Mutations in a 68-residue minibinder against a bacterial GIY-YIG domain-containing protein

The target was a bacterial GIY-YIG domain-containing protein.

Target sequence: MWYVYVLISEMDGRRYIGCSGDLQRRMREHEDGMVASTRARRPLKLIHTEQFGSRIDAMKREKFFKTGKGREFLKLSGF

Starting binder, the initial template: DEEKRIKEFLIEILETVIEQLKTGSKKDVKLQIRQYIKILERLLKKTGASKEEIEAVIKILKKILESL

Predicted starting complex, target first:
């Protein structure tokens, strides 16, 4: 099971988008400061997830969310 | 223009669901559809724009969910 996830930084108000095969462990890694790209942006809040049966599909969705169209999609979704 | 943005949003949701139906996991597709229905129901309460289109997409998603 693969997840695309969207975090919001409570420090800067900006999103972080990633994907993982183990969502709980990945969230713990972010919380514990083990992810360099989000370490200085903590605290982080998980605001959206999507599930995929394959890593490739999750990676495609992550790439979409990082585009201008994907950003608008997240905004209209309430994220 | 808000109606245009909502139309594009609805299209993206439908395209995503169709693609997931092609890739085969009924459990994953059901979870995604339920999530989109909730998102659309919230949008329907917040906007006066494109209400009929939003409602139509919700009905389509519910029918797909029932067929799985």

All structures, and all gains, losses and neutral effects described here, were computed rather than measured.

1. The binder mutations F9S + Q35E were predicted to be very harmful, and the template was kept. F9, on the first helix, had packed against target F73, L76 and S77, while Q35, on the second, had hydrogen-bonded to target H48 and the T49 backbone. The mutant could not be placed reliably. Serine is too small to cover a phenylalanine's footprint, and glutamate lacks glutamine's donor group, so either change may have contributed.

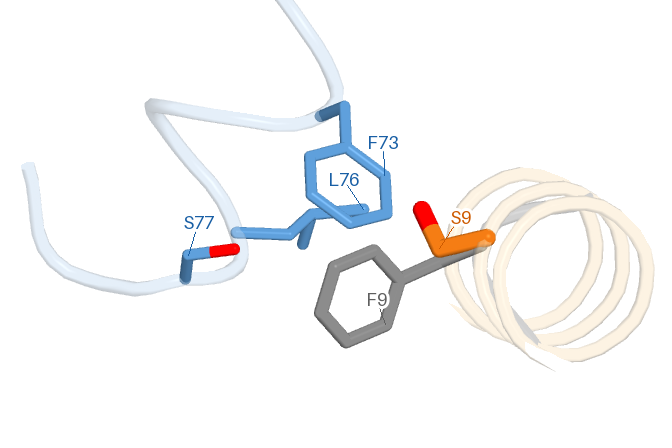
F9S, laid onto the template's pose, near target F73, L76 and S77, with the old side chain gray, the new one orange and target residues blue. Here and below, any dashes link polar atoms that lie close in one sampled model; the text counts only contacts that most of the models share.

2. With F9L + Y36K, predicted binding was much weaker. Y36, on the second helix, had hydrogen-bonded to target R61 and packed against target F73, which F9 also contacted. No dependable complex emerged. Leucine preserved the hydrophobic character of position 9, but lysine removed a ring and would bring positive charge toward R61, a plausible source of the loss.

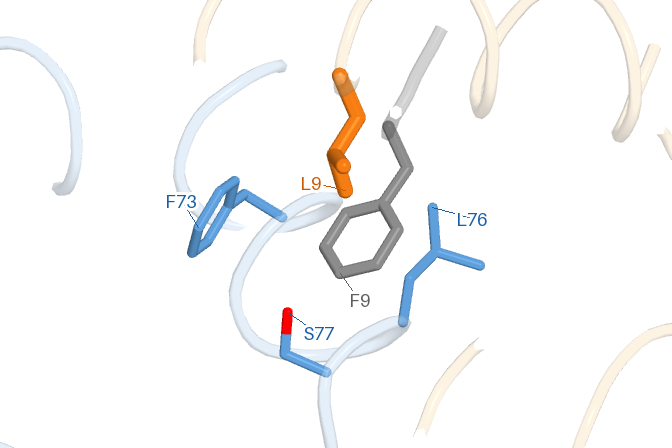
F9L beside target F73, L76 and S77.

3. E12R + T23S + Y36L ranked far worse than the template. E12, on the first helix, had formed a salt bridge with target R61 and lain against target F64 and F73, whereas T23 only grazed target D57. The mutant's binding mode was uncertain. Arginine would be expected to repel R61, and leucine cannot replace the hydrogen bond from Y36, so the design probably left R61 poorly partnered.

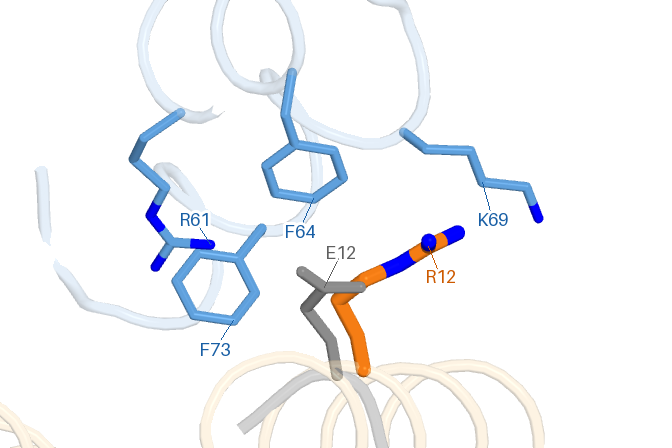
E12R with target R61, F64, K69 and F73.

4. R5K + F9I + E12D + Q32L was predicted to be neutral, and the template stayed in place. K5 preserved the salt bridge to target E72 and added packing against it. I9 still contacted target F73 and L76, though not S77. D12 reproduced the contacts of E12, and L32 lay against target E50 as Q32 had. Elsewhere, binder Q20 gained a hydrogen bond to target D57, D28 lost one to the target G53 backbone, and Y36 exchanged packing on F73 for packing on E50. Keeping the charges at 5 and 12 and a hydrophobic residue at 9 probably explains the tolerance.

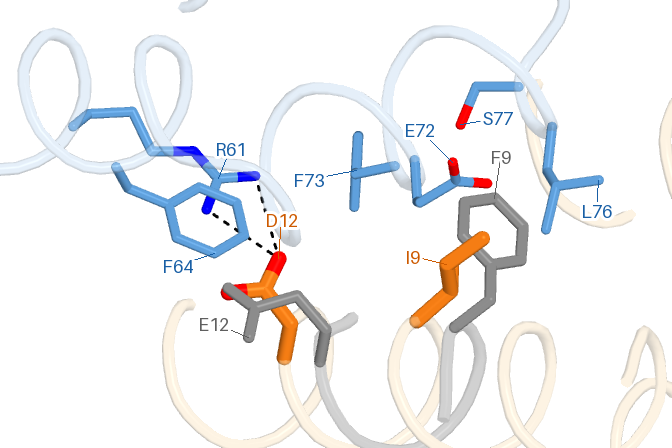
E12D and F9I among target R61, F64, E72, F73, L76 and S77.

5. R5K + E12N was computed to be favorable and became the template. K5 again added packing to its salt bridge with target E72. N12 replaced the salt bridge to target R61 with a hydrogen bond and remained against F64 and F73. Binder Q20 gained a hydrogen bond to the target Q51 backbone, while D28 and R42 lost theirs to the backbones of target G53 and S77, and Y36 lost its packing on F73. A neutral amide may suit a site flanked by aromatic rings, since it can engage R61 at a lower desolvation cost than a carboxylate. Neither mutation was tested alone, however.

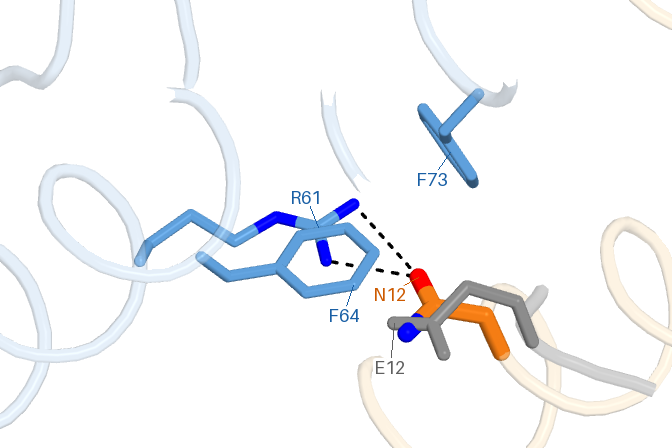
E12N with target R61, F64 and F73.

6. Predicted binding was weaker for N12E + I13L + Q35N. E12 restored the salt bridge to target R61, and L13 contacted target F73 as I13 had. The shorter N35 lost the hydrogen bond to the target T49 backbone and only brushed H48. Binder Q20 also lost its bond to the target Q51 backbone and its packing on F52. Reduced contact with this strand of the target may account for the decline, which the restored salt bridge did not prevent.

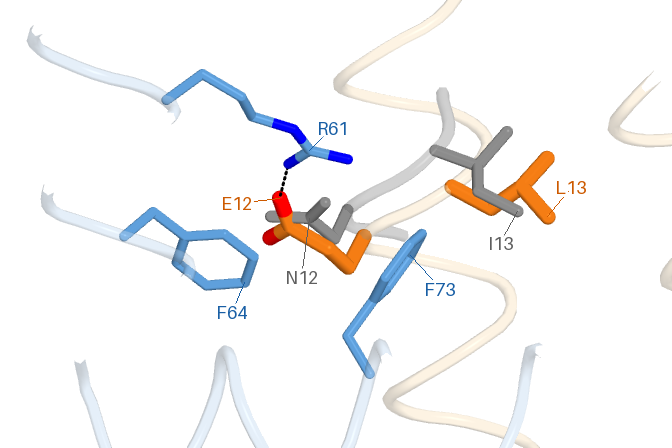
N12E and I13L beside target R61, F64 and F73.

7. D28N + L43E, both on the second helix, was predicted to be deleterious. N28 packed against target M1 just as D28 had, and position 43 remained in marginal contact with target L76. The contacts did not explain the result, although a carboxylate near that leucine may be poorly accommodated.

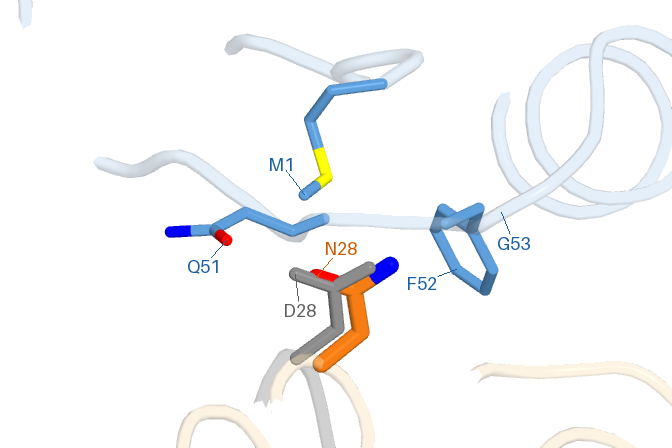
D28N near target M1, Q51, F52 and G53.

8. N12D + L31K ranked worse. D12 formed a salt bridge with target R61 and still lay against F64 and F73, while K31 lost the light contact that L31, on the second helix, had made with target Q51. Binder T16 no longer hydrogen-bonded to R61, Q20 left target F52, and D28 left target M1. These scattered losses may have outweighed any benefit from the charge pair.

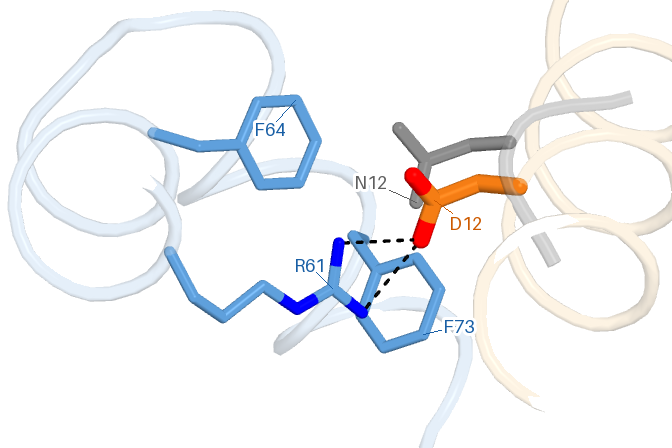
N12D with target R61, F64 and F73.

9. N12D + L31R + R42M was computed to be unfavorable. D12 again paired with target R61, and R31 gained a hydrogen bond to target Q51, but M42 gave up the faint contacts of R42 with target S77 and F79. As in design 8, the bond from binder T16 to R61 disappeared. Aspartate may have competed with T16 for the arginine in this template, although no such loss accompanied it in design 4.

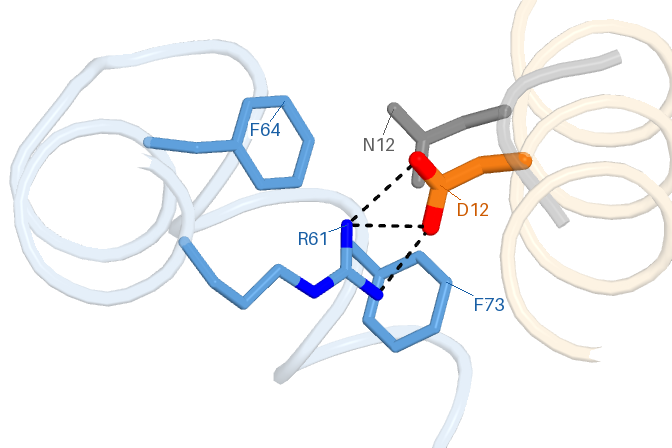
N12D in this design, surrounded by target R61, F64 and F73.

10. F9H + I13L + Q32L + I39K was predicted to be highly deleterious. In the template, F9 and I13 covered target F73, I39 on the second helix lay against target S77 and F79, and Q32 contacted target E50 and the Q51 backbone. The mutant had no reliable placement. Q32L had been tolerated in design 4, and I13L had preserved its contact in design 6. Suspicion therefore falls on histidine and lysine, which would bring polarity and charge to a largely hydrophobic patch.

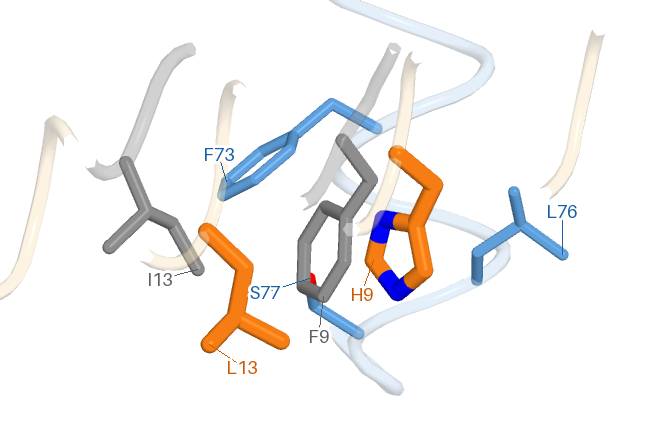
F9H and I13L near target F73, L76 and S77.

11. For K5E + F9R + Q35E + Y36W, predicted binding was far weaker. The position of the binder could not be established, so only the former contacts offer clues. Glutamate would repel target E72, the partner of K5, and arginine would place a charge where F9 met target F73 and L76. Glutamate at 35 could disrupt the bond to the target T49 backbone, and tryptophan lacks the hydroxyl suited to the bonds Y36 made with target E50 and R61. These effects could not be separated.

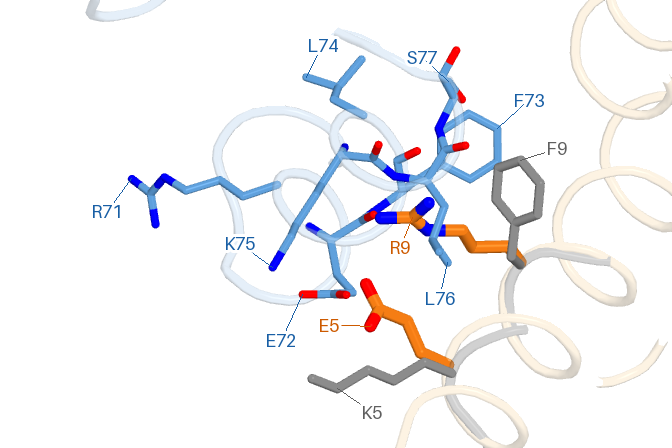
F9R and K5E, laid onto the template's pose, near target E72, F73, L76 and S77.

12. F9Y + D28Q + Q32H ranked much worse. Y9 kept the packing of F9 and added a hydrogen bond to target S77. Q28 moved from target M1 to F52 and bonded to the G53 backbone, while H32 traded packing on target E50 for F52 and kept the bond to the Q51 backbone. However, binder T16 lost its bond to target R61, and Q20 lost its contacts with Q51 and F52. The larger residues may have displaced the first helix, though the contacts only partly explain so large a drop.

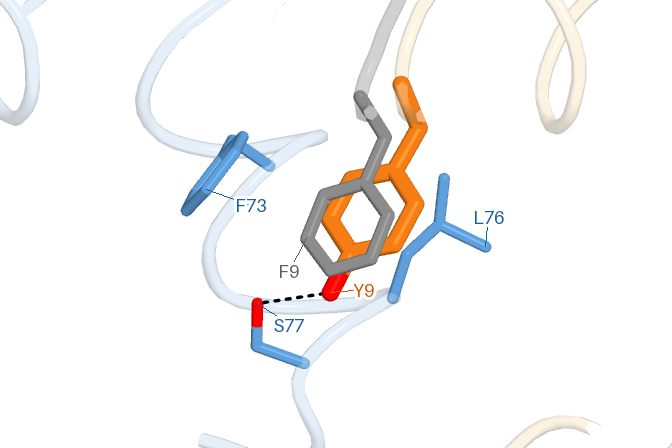
F9Y against target F73, L76 and S77.

13. G24S + D28V + E52K + I60K was predicted to be beneficial and was adopted as the template. S24, in the loop after the first helix, made light contact with target F52 and G53, where glycine had made none. V28 kept the packing on target M1 and extended it to Q51, and binder Y36 regained contact with target F73. Binder positions 52 and 60, on the third helix, had no persistent target contact before or after. A compact nonpolar residue plausibly suited M1 better than aspartate did, but the gain belongs to the whole set.

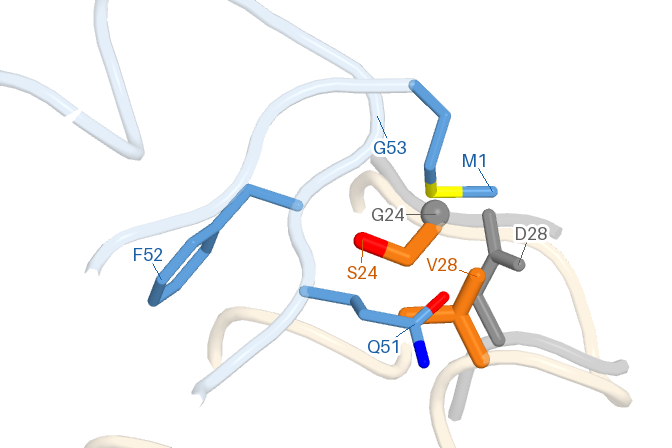
D28V and G24S beside target M1, Q51, F52 and G53.

14. E8M + S24G + L31Q + L43A was predicted to be harmful. M8 packed against target K69, which E8 had only grazed, but its charge no longer complemented that lysine. G24 gave up the light contacts with target F52 and G53, Q31 lost touch with target Q51, and A43 stayed marginally near target L76. Small losses around the rim of the interface may have added up.

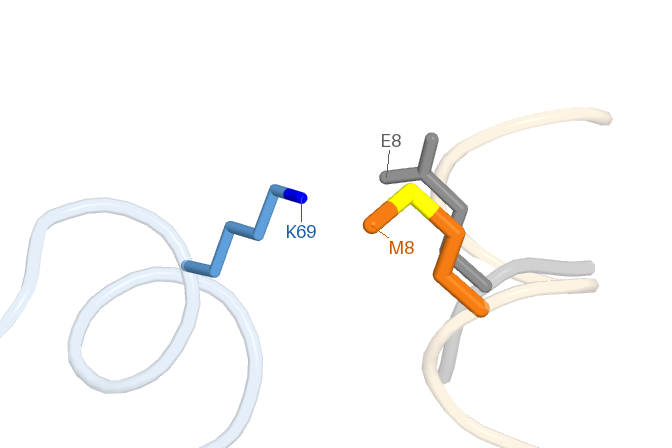
E8M next to target K69.

15. K5D + L31R + I39V was computed to be strongly unfavorable. In place of the lysine's salt bridge and packing, D5 put a negative charge close to target E72. R31 only skimmed target T49 and Q51, and V39 retained the contacts of I39 with target S77 and F79. Repulsion at position 5 was the likeliest cause, consistent with design 11, which also had an acid there.

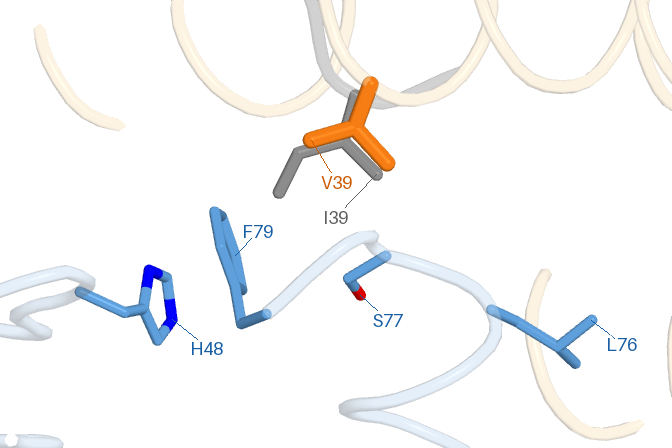
I39V near target H48, L76, S77 and F79.

16. With E2M + S25P + L43V, predicted binding was stronger, and this design became the template. M2, near the start of the first helix, and P25, in the loop, came into light contact with target L76 and G53, respectively, where their predecessors had no lasting contact. V43 remained at the edge of L76, and binder Y36 gained packing on target E50. Methionine may extend the nonpolar cover over L76 and proline may stiffen the loop, but such faint contacts do not establish a cause.

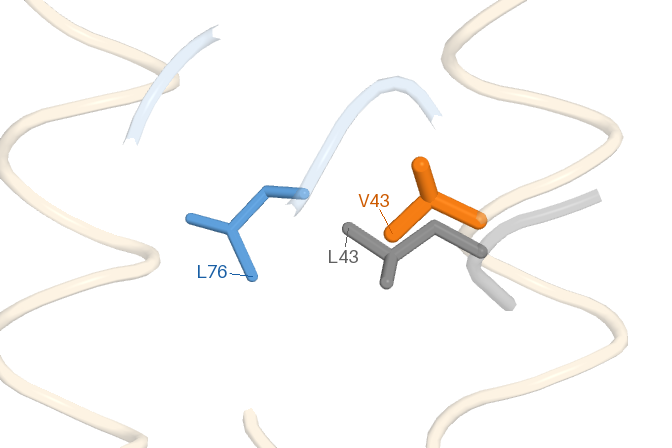
L43V beside target L76.

17. M2L + F9L + Y36N ranked worse, leaving the template unchanged. L2 grazed target L76 as M2 had, and L9 kept target F73 and L76 but lost S77. N36 no longer engaged the target, forfeiting the hydrogen bonds of Y36 to E50 and R61 and its packing on E50. Because isoleucine at 9 had lost the same S77 contact in the neutral design 4, the short reach of asparagine was the more probable cause.

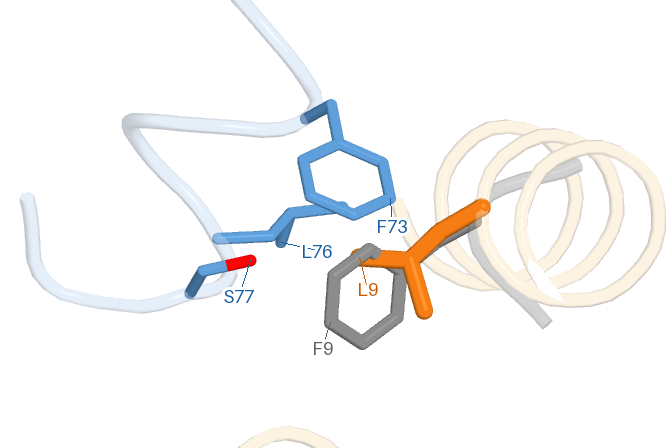
F9L in this design, with target F73, L76 and S77.

Design 16 was the best overall. It carried E2M + R5K + E12N + G24S + S25P + D28V + L43V + E52K + I60K, ranked far better than the starting binder and had a confidently predicted interface.

Final sequence: DMEKKIKEFLINILETVIEQLKTSPKKVVKLQIRQYIKILERVLKKTGASKKEIEAVIKKLKKILESL

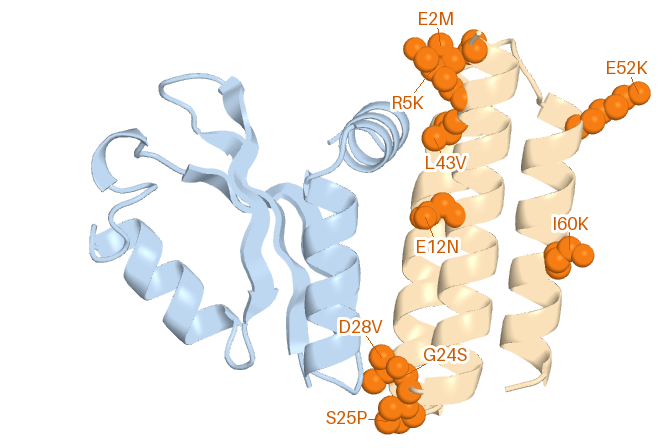
The final complex, with the target pale blue, the binder pale orange and side chains that differ from the start shown as orange spheres.

The predictions favor nonpolar cover over target F73, L76, S77 and F79, supplied by binder F9, I13 and I39. Isoleucine at 9 was tolerated in one combination, whereas every design with a polar or charged residue there, including tyrosine, ranked far worse. They also favor a positive residue at binder position 5, opposite target E72, and hydrogen bonds to target R61 from N12, T16 and Y36. Tyrosine at 36 reached both R61 and E50, and every design replacing it lost ground.

Along target residues 48 to 53, the favored binder used Q20, S24 and Q35 to hydrogen-bond to the backbone, Q32 to lie against E50, and a compact V28 to pack on M1, Q51 and F52. Binder T23 and R42 added bonds to target D57 and the S77 backbone, while E19 remained close to the like-charged D57, a possible liability that was not tested. Since all mutations came in groups, these preferences are inferences. The predictions argue against acids facing E72, positive charges facing R61, charges within the hydrophobic patch, and shortening the side chains at 35 and 36.